Scientist: The target is a putative pterin-4-alpha-carbinolamine dehydratase from Armatimonadota: MSALPRKKLAEEEISAELRDFEGWAVEDGKLAKEIPFEKYLDGVAFAFEVAKIAEEMDHHPDLMIGYCRVKVAVNTHDVGGISAWDFELARRIDVLRA

The starting design is a 93-residue minibinder: GEEEAARRIRELAQRMLEIAREYAREQGYEIEDEEELREQFEALLEILARVGFSLDVSEELFEEMARVAFMVLLGREYLRESGGWIEISFPSR

Modelled complex:
Amino acid sequence: MSALPRKKLAEEEISAELRDFEGWAVEDGKLAKEIPFEKYLDGVAFAFEVAKIAEEMDHHPDLMIGYCRVKVAVNTHDVGGISAWDFELARRIDVLRA
Amino acid sequence: GEEEAARRIRELAQRMLEIAREYAREQGYEIEDEEELREQFEALLEILARVGFSLDVSEELFEEMARVAFMVLLGREYLRESGGWIEISFPSR
């Protein structure tokens, strides 16, 4: 955890990382994914799981609840872009649905 | 066991309802059917427990979960019809 570099990734580095992150993309300077759910409350519960991960990492995404869908978007404000910490958050989020 | 887990979920759902009632009073919302709201809180907590989410969370997080759950349940039909979003933020410490 503490070994991850806290620096802004170049576009080429982001593209390389994205190869391993199905459904994630860069939108408006943030690493983002929209996840659909068959049932409304499953999406709400998922958002709470993401919120708990964010609290544990002290790294907080934009977290949006729609009707049977959740959107997560995150970057690293103090470096002005996307960092390895954003991809670590995305990795932990993907584990929730593995 | 299962009976103790079910009792804890009912207690947490009641606590969520109490937080929601206080929040609704403060914000000027009406709760039309408190029993239905408590049942939906219970259903949400059952999903969380089933997926392995530990309900042993900070008081601050629990209170925000209750407020967010209330708002998304209140806004369910609006979200369905509009295609919109409710953004949630949890306080960081």
């Amino acid at each position: 955890m503490s070994a991850l570099p806290r620096k802004k990734l170049a576009e080429e580095e982001i593209s390389a990382e994205l190869r391993d992150f199905e459904g994630w993309a860069v939108e408006d300077g943030k690493l983002a994914k929209e996840i659909p759910f068959e049932k409304y409350l499953d999406g709400v519960a998922f958002a709470f799981e993401v919120a708990k991960i964010a609290e544990e990492m002290d790294h907080h995404p934009d977290l949006m609840i729609g009707y049977c869908r959740v959107k997560v978007a995150v970057n690293t404000h103090d470096v002005g872009g996307i960092s390895a910490w954003d991809f670590e958050l995305a990795r932990r989020i993907d584990v929730l649905r593995a | 066991g299962e009976e103790e887990a079910a009792r804890r979920i009912r207690e947490l759902a009641q606590r969520m309802l109490e937080i929601a009632r206080e929040y609704a009073r403060e914000q000027g919302y009406e709760i039309e059917d408190e029993e239905e709201l408590r049942e939906q809180f219970e259903a949400l907590l059952e999903i969380l427990a089933r997926v392995g989410f530990s309900l042993d969370v900070s008081e601050e997080l629990f209170e925000e979960m209750a407020r967010v759950a209330f708002m998304v349940l209140l806004g369910r039909e609006y979200l369905r019809e509009s295609g919109g979003w409710i953004e949630i933020s949890f306080p960081s410490r």

How does it sit?

Colleague: All structures and outcomes here are computed, not measured. The binder's second and third helices cover a target helix, with binder L44, L48, M65, V68 and A69 around target F48. The binder's tail runs along a target strand, with I86 and I88 making backbone hydrogen bonds to target I65 and L63.

Scientist: Binder V72 touches target V44 and I65, and its backbone hydrogen-bonds to target Y40. How would V72->F change the interaction?

Colleague: It is predicted to weaken it. F72 keeps the hydrogen bond and target I65 but loses target V44. The ring is probably too bulky here.

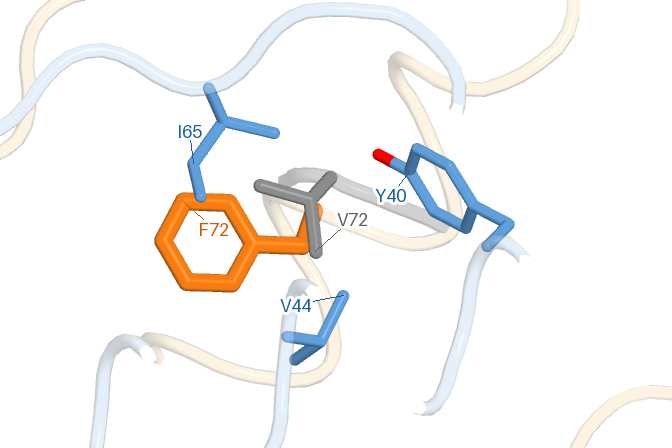
V72->F beside target Y40, V44 and I65, with the old side chain gray, the new one orange and target residues blue. Each close-up shows one of several predicted models, with close polar atoms joined by dashes; the description keeps to bonds found in a majority of the models.

Scientist: L44 contacts target V44, A45 and F48, V68 meets target F48, G84 grazes the target strand, and E87 lies near target D62. Would L44->H + V68->I + G84->F + E87->R compromise the hold?

Colleague: Yes, severely, in the prediction. R87 forms a salt bridge with target D62, but H44 loses target A45. A polar ring in a hydrophobic patch is a plausible culprit, though no mutation is isolated.

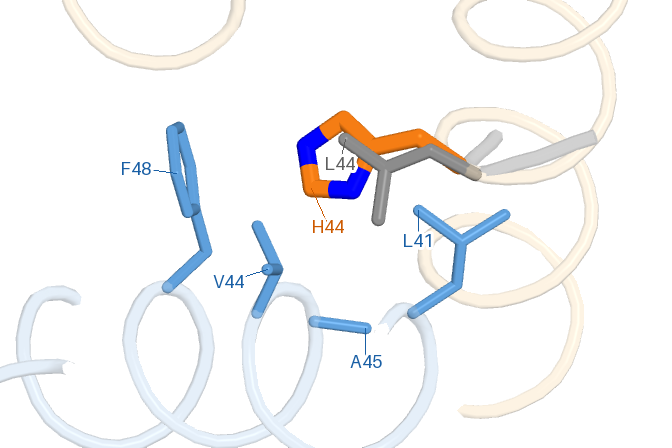
L44->H with target L41, V44, A45 and F48.

Scientist: M65 and F90 touch target F48, L79 rests on target Y40, G66 and Y67, and I88 pairs with target L63. Is M65->E + L79->A + I88->P + F90->M likely to make the binder stickier?

Colleague: No, likely far less sticky, and no reliable bound arrangement emerges. Proline cannot donate a backbone hydrogen bond, so it may disrupt strand pairing, while alanine removes packing surface.

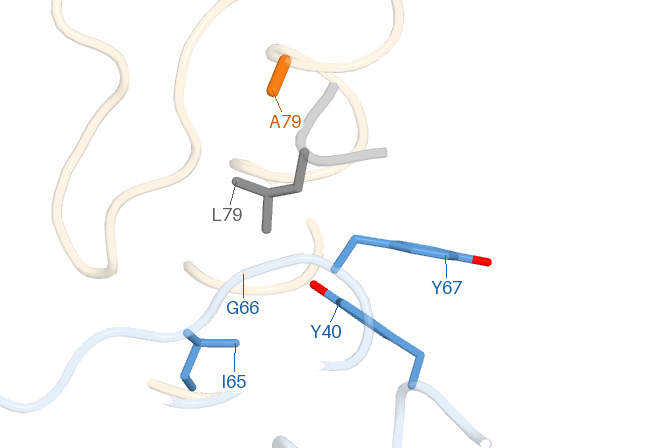
L79->A, with the variant overlaid on the earlier pose, near target Y40, I65, G66 and Y67.

Scientist: Does M65->S alone, at that contact with target F48, reduce the hold?

Colleague: No, the predicted hold is about the same. Serine still touches target F48, so methionine's length seems dispensable.

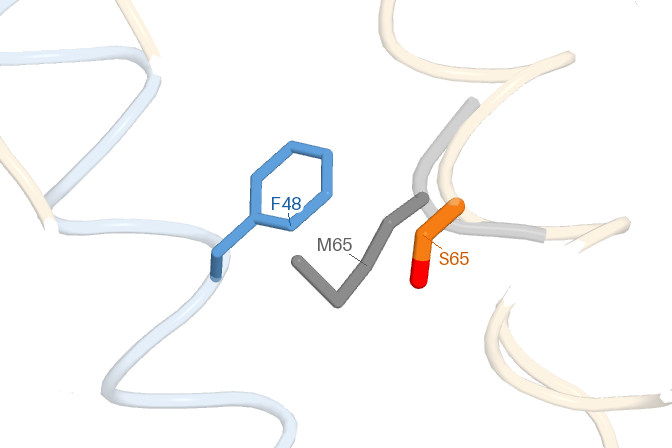
M65->S beside target F48.

Scientist: L44 sits in the hydrophobic patch, V51 skims target E49, L73 skims target Y40 and L41, and R76 lies against target Y40 and Y67. How would you classify L44->Q + V51->E + L73->Y + R76->M?

Colleague: Strongly affinity-reducing, as modelled. Q44 hydrogen-bonds to the backbone of target L41 but loses target A45, and E51 puts negative charge near target E49. Lost hydrophobic packing and repulsion could both contribute.

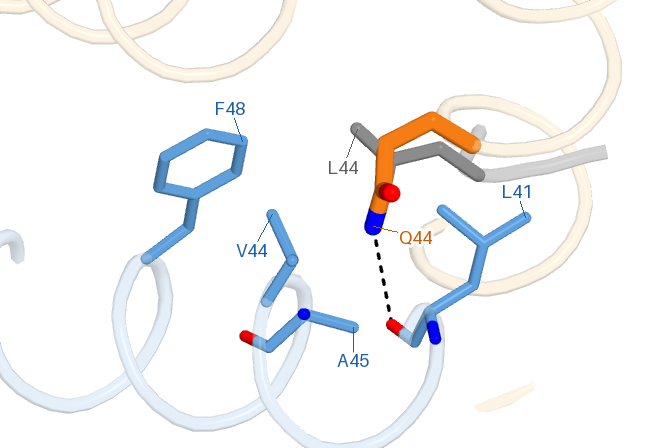
L44->Q with target L41, V44, A45 and F48.

Scientist: Back to V72, against target V44 and I65. What would V72->A do to the interaction?

Colleague: It is predicted to strengthen it, and this variant becomes the working design. A72 gives up those contacts but nestles against target Y40, keeping the hydrogen bond. In the tail, I88 reaches target A47 and F48, while F90 trades target F48 for A54. Given the phenylalanine result, a small side chain probably lets the surfaces settle together.

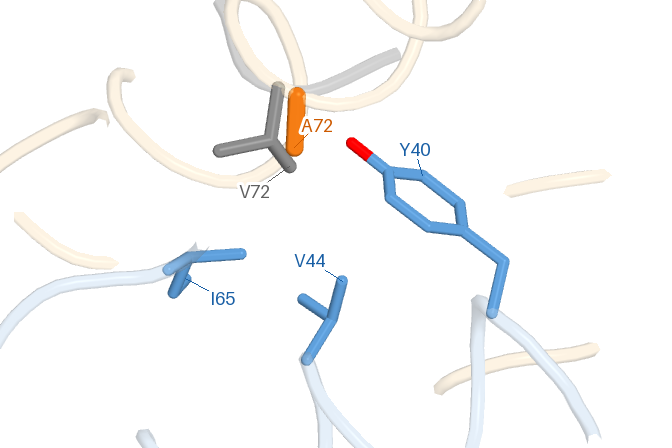
V72->A with target Y40, V44 and I65.

Scientist: I47 touches target L41 and A45. Would I47->M compromise the working design's hold?

Colleague: Unlikely; the computed hold barely changes. Methionine keeps target L41 and exchanges target A45 for D42, apparently an even trade.

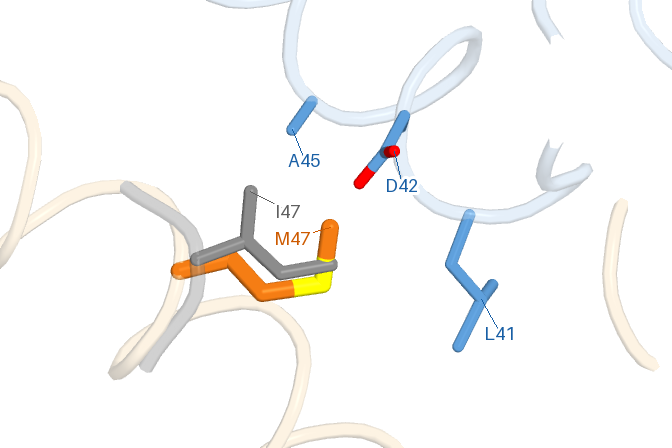
I47->M with target L41, D42 and A45.

Scientist: L55 brushes target K52, S58 hydrogen-bonds to target E55, and M65 and A69 touch target F48. Is L55->F + S58->L + M65->Q + A69->G likely to be stickier?

Colleague: No, it is expected to be much less sticky. The hydrogen bonds to target E55 vanish, and L44, V68 and G69 largely disengage from target F48. Leucine lacks serine's hydroxyl and glycine may loosen the helix, but their effects cannot be separated.

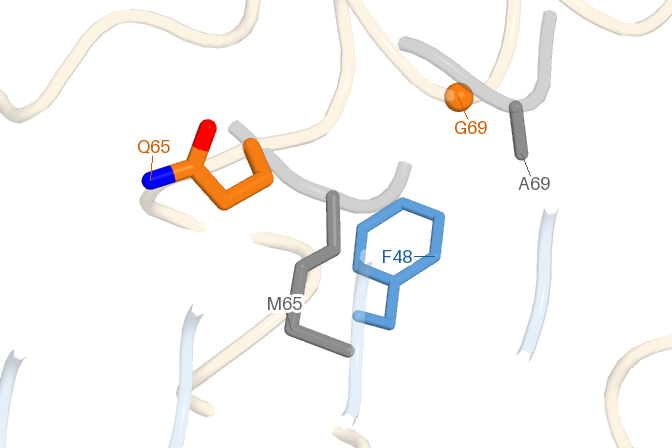
M65->Q + A69->G around target F48.

Scientist: I88 contacts target A47, F48, L63 and I65. Does I88->V reduce the hold?

Colleague: Not appreciably, in the prediction. Valine retains only target L63, including the backbone hydrogen bond, suggesting that pairing matters more than reach.

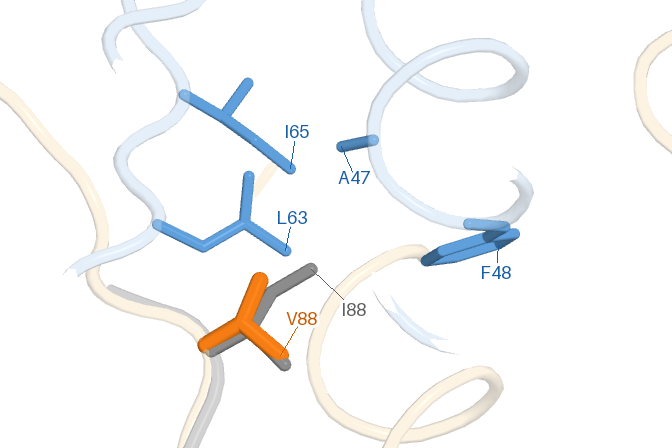
I88->V with target A47, F48, L63 and I65.

Scientist: L73 only grazes target Y40 and L41. How would you classify L73->I?

Colleague: Neutral for predicted affinity. Isoleucine stays equally peripheral. L79 slips off target Y40 and Y67 without evident cost.

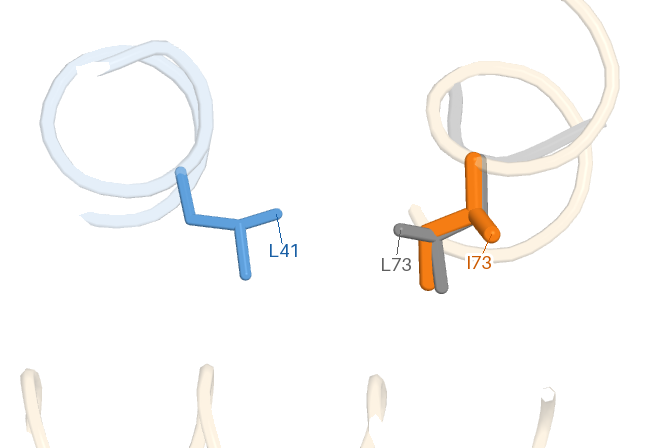
L73->I near target L41.

Scientist: V51 skims target E49, R76 touches target Y40 and Y67, R80 touches target Y67, and E87 sits near target D62. How would V51->R + R76->Q + R80->K + E87->K change the interaction?

Colleague: It is predicted to strengthen it, and these mutations all join the working design. R51 forms a salt bridge with target E49, K87 forms one with target D62, and Q76 and K80 preserve the tyrosine contacts. Better charge matching is a likely reason, though no single mutation can take credit.

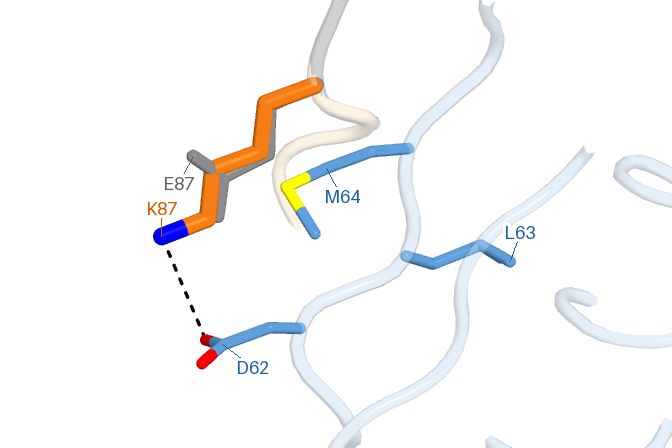
E87->K with target D62, L63 and M64.

Scientist: F53 meets target E49 and K52, M65 and A69 meet target F48, and F90 lies among target A51, A54, H60, P61 and L63. Would F53->R + M65->Q + A69->L + F90->D compromise the hold?

Colleague: Yes, the modelled hold is far weaker. R53 gains a salt bridge with target E49, but L44 and L69 lose target F48, and D90 only skirts target H60, P61 and D62. Added charge pairing apparently cannot replace that hydrophobic packing.

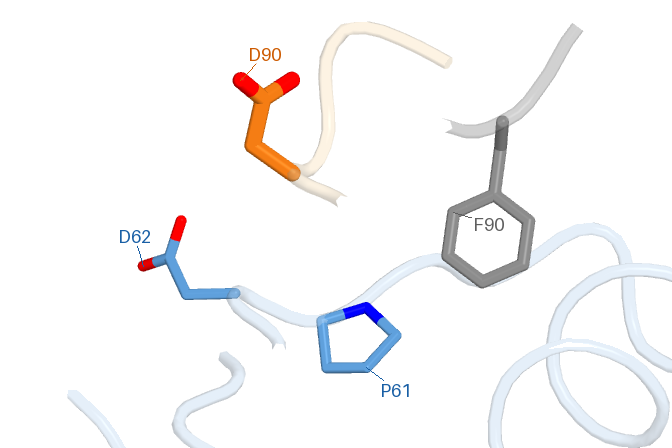
F90->D, with the old binder overlaid on the new pose, near target P61 and D62.

Scientist: G84 brushes target I65, G66 and R69. Is G84->E likely to make the binder stickier?

Colleague: No, likely unchanged. Glutamate remains at the fringe, forming no salt bridge with target R69.

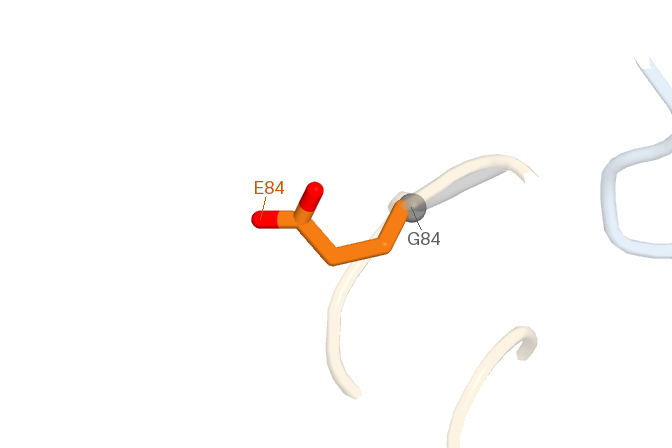
G84->E, with no target residue close enough to draw.

Scientist: A43 has slight contact with target L41. Does A43->E reduce the hold?

Colleague: No, the computed hold is about the same. Glutamate leans on target L41, probably leaving its charge exposed to water.

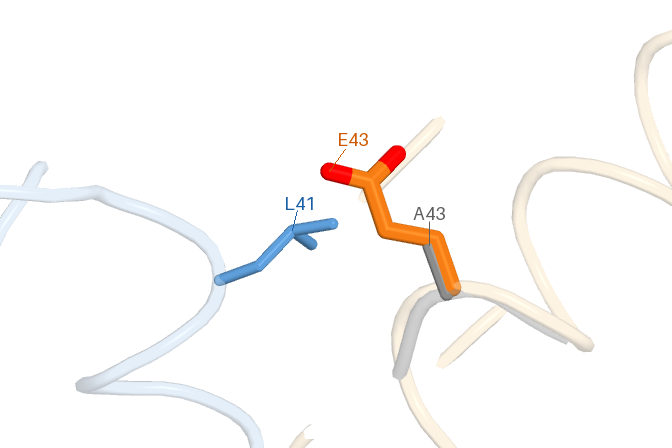
A43->E beside target L41.

Scientist: L44 contacts target V44, A45 and F48, F53 meets target E49 and K52, and I86 and I88 pair with the target strand. How would you classify L44->F + F53->Y + I86->V + I88->A?

Colleague: Strongly affinity-reducing, by prediction. Strand pairing survives and Y53 adds target L96, but F44 loses target A45 and A88 loses target A47 and F48. Since V88 shed those contacts harmlessly, suspicion falls partly on position 44, where shape may matter alongside hydrophobicity.

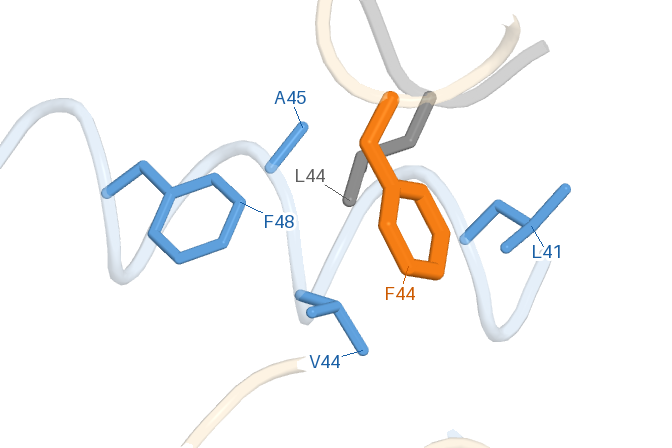
L44->F with target L41, V44, A45 and F48.

Scientist: I47 touches target L41 and A45, L48 touches target A45 and F48, and S54 and S58 hydrogen-bond to target K52 and E55, respectively. How would I47->M + L48->E + S54->N + S58->Y change the interaction?

Colleague: It is predicted to weaken it greatly. E48 loses the packing and faces the like charge of target E49. Those hydrogen bonds disappear, as does R51's salt bridge. I47->M was tolerated earlier, so the other mutations are likelier causes.

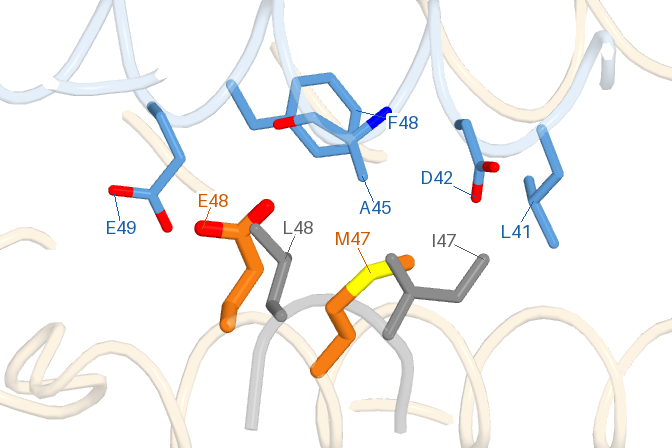
L48->E + I47->M with target L41, D42, A45, F48 and E49.

Scientist: E4 and L74 make no lasting target contact, R51 pairs with target E49, and K80 touches target Y67. Would E4->A + R51->A + L74->V + K80->R compromise the hold?

Colleague: Unlikely; the predicted hold stays about level, so the working design stands. R80 keeps target Y67, while A51 gives up the salt bridge. That bridge seems dispensable, hinting that the earlier gain owes more to K87 or Q76.

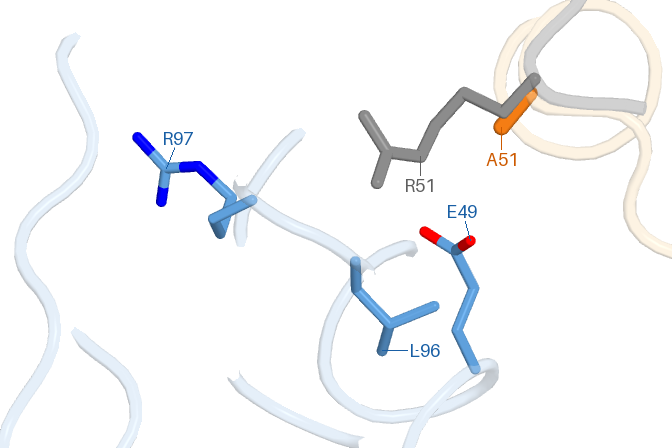
R51->A with target E49, L96 and R97.

Scientist: Which design is best overall?

Colleague: The one carrying V51->R + V72->A + R76->Q + R80->K + E87->K. It is predicted to bind better than the start, with a confidently modelled interface: GEEEAARRIRELAQRMLEIAREYAREQGYEIEDEEELREQFEALLEILARRGFSLDVSEELFEEMARVAFMALLGQEYLKESGGWIKISFPSR

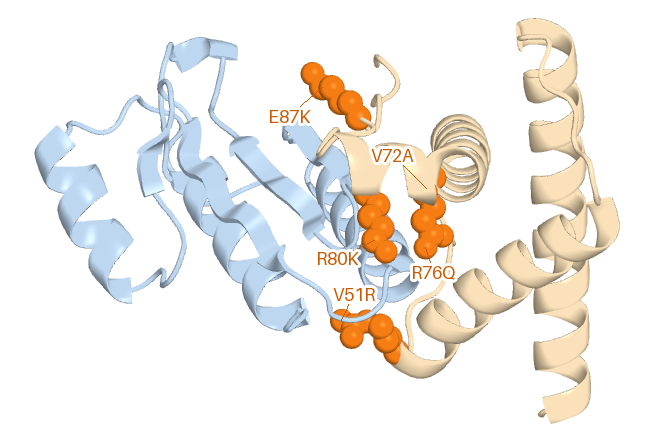
The final complex, with the target pale blue, the binder pale orange and side chains differing from the start as orange spheres.

Scientist: What does this target want from a binder?

Colleague: The predictions favor hydrophobic cover around target V44, A45 and F48, with leucines at binder 44 and 48, and small alanine at 72 beside target Y40. They favor a tail paired through binder 86 and 88, flanked by aromatic W85 and F90, and probably a positive residue at 87 facing target D62. Serines at 54 and 58 look worth keeping for their hydrogen bonds, while 43, 47, 65, 73 and 84 each accept some change.

They argue against bulk at 72. Less certainly, because these mutations come in groups, they disfavor polar or aromatic residues at 44, acids near target E49 or at 90, and proline in the paired tail.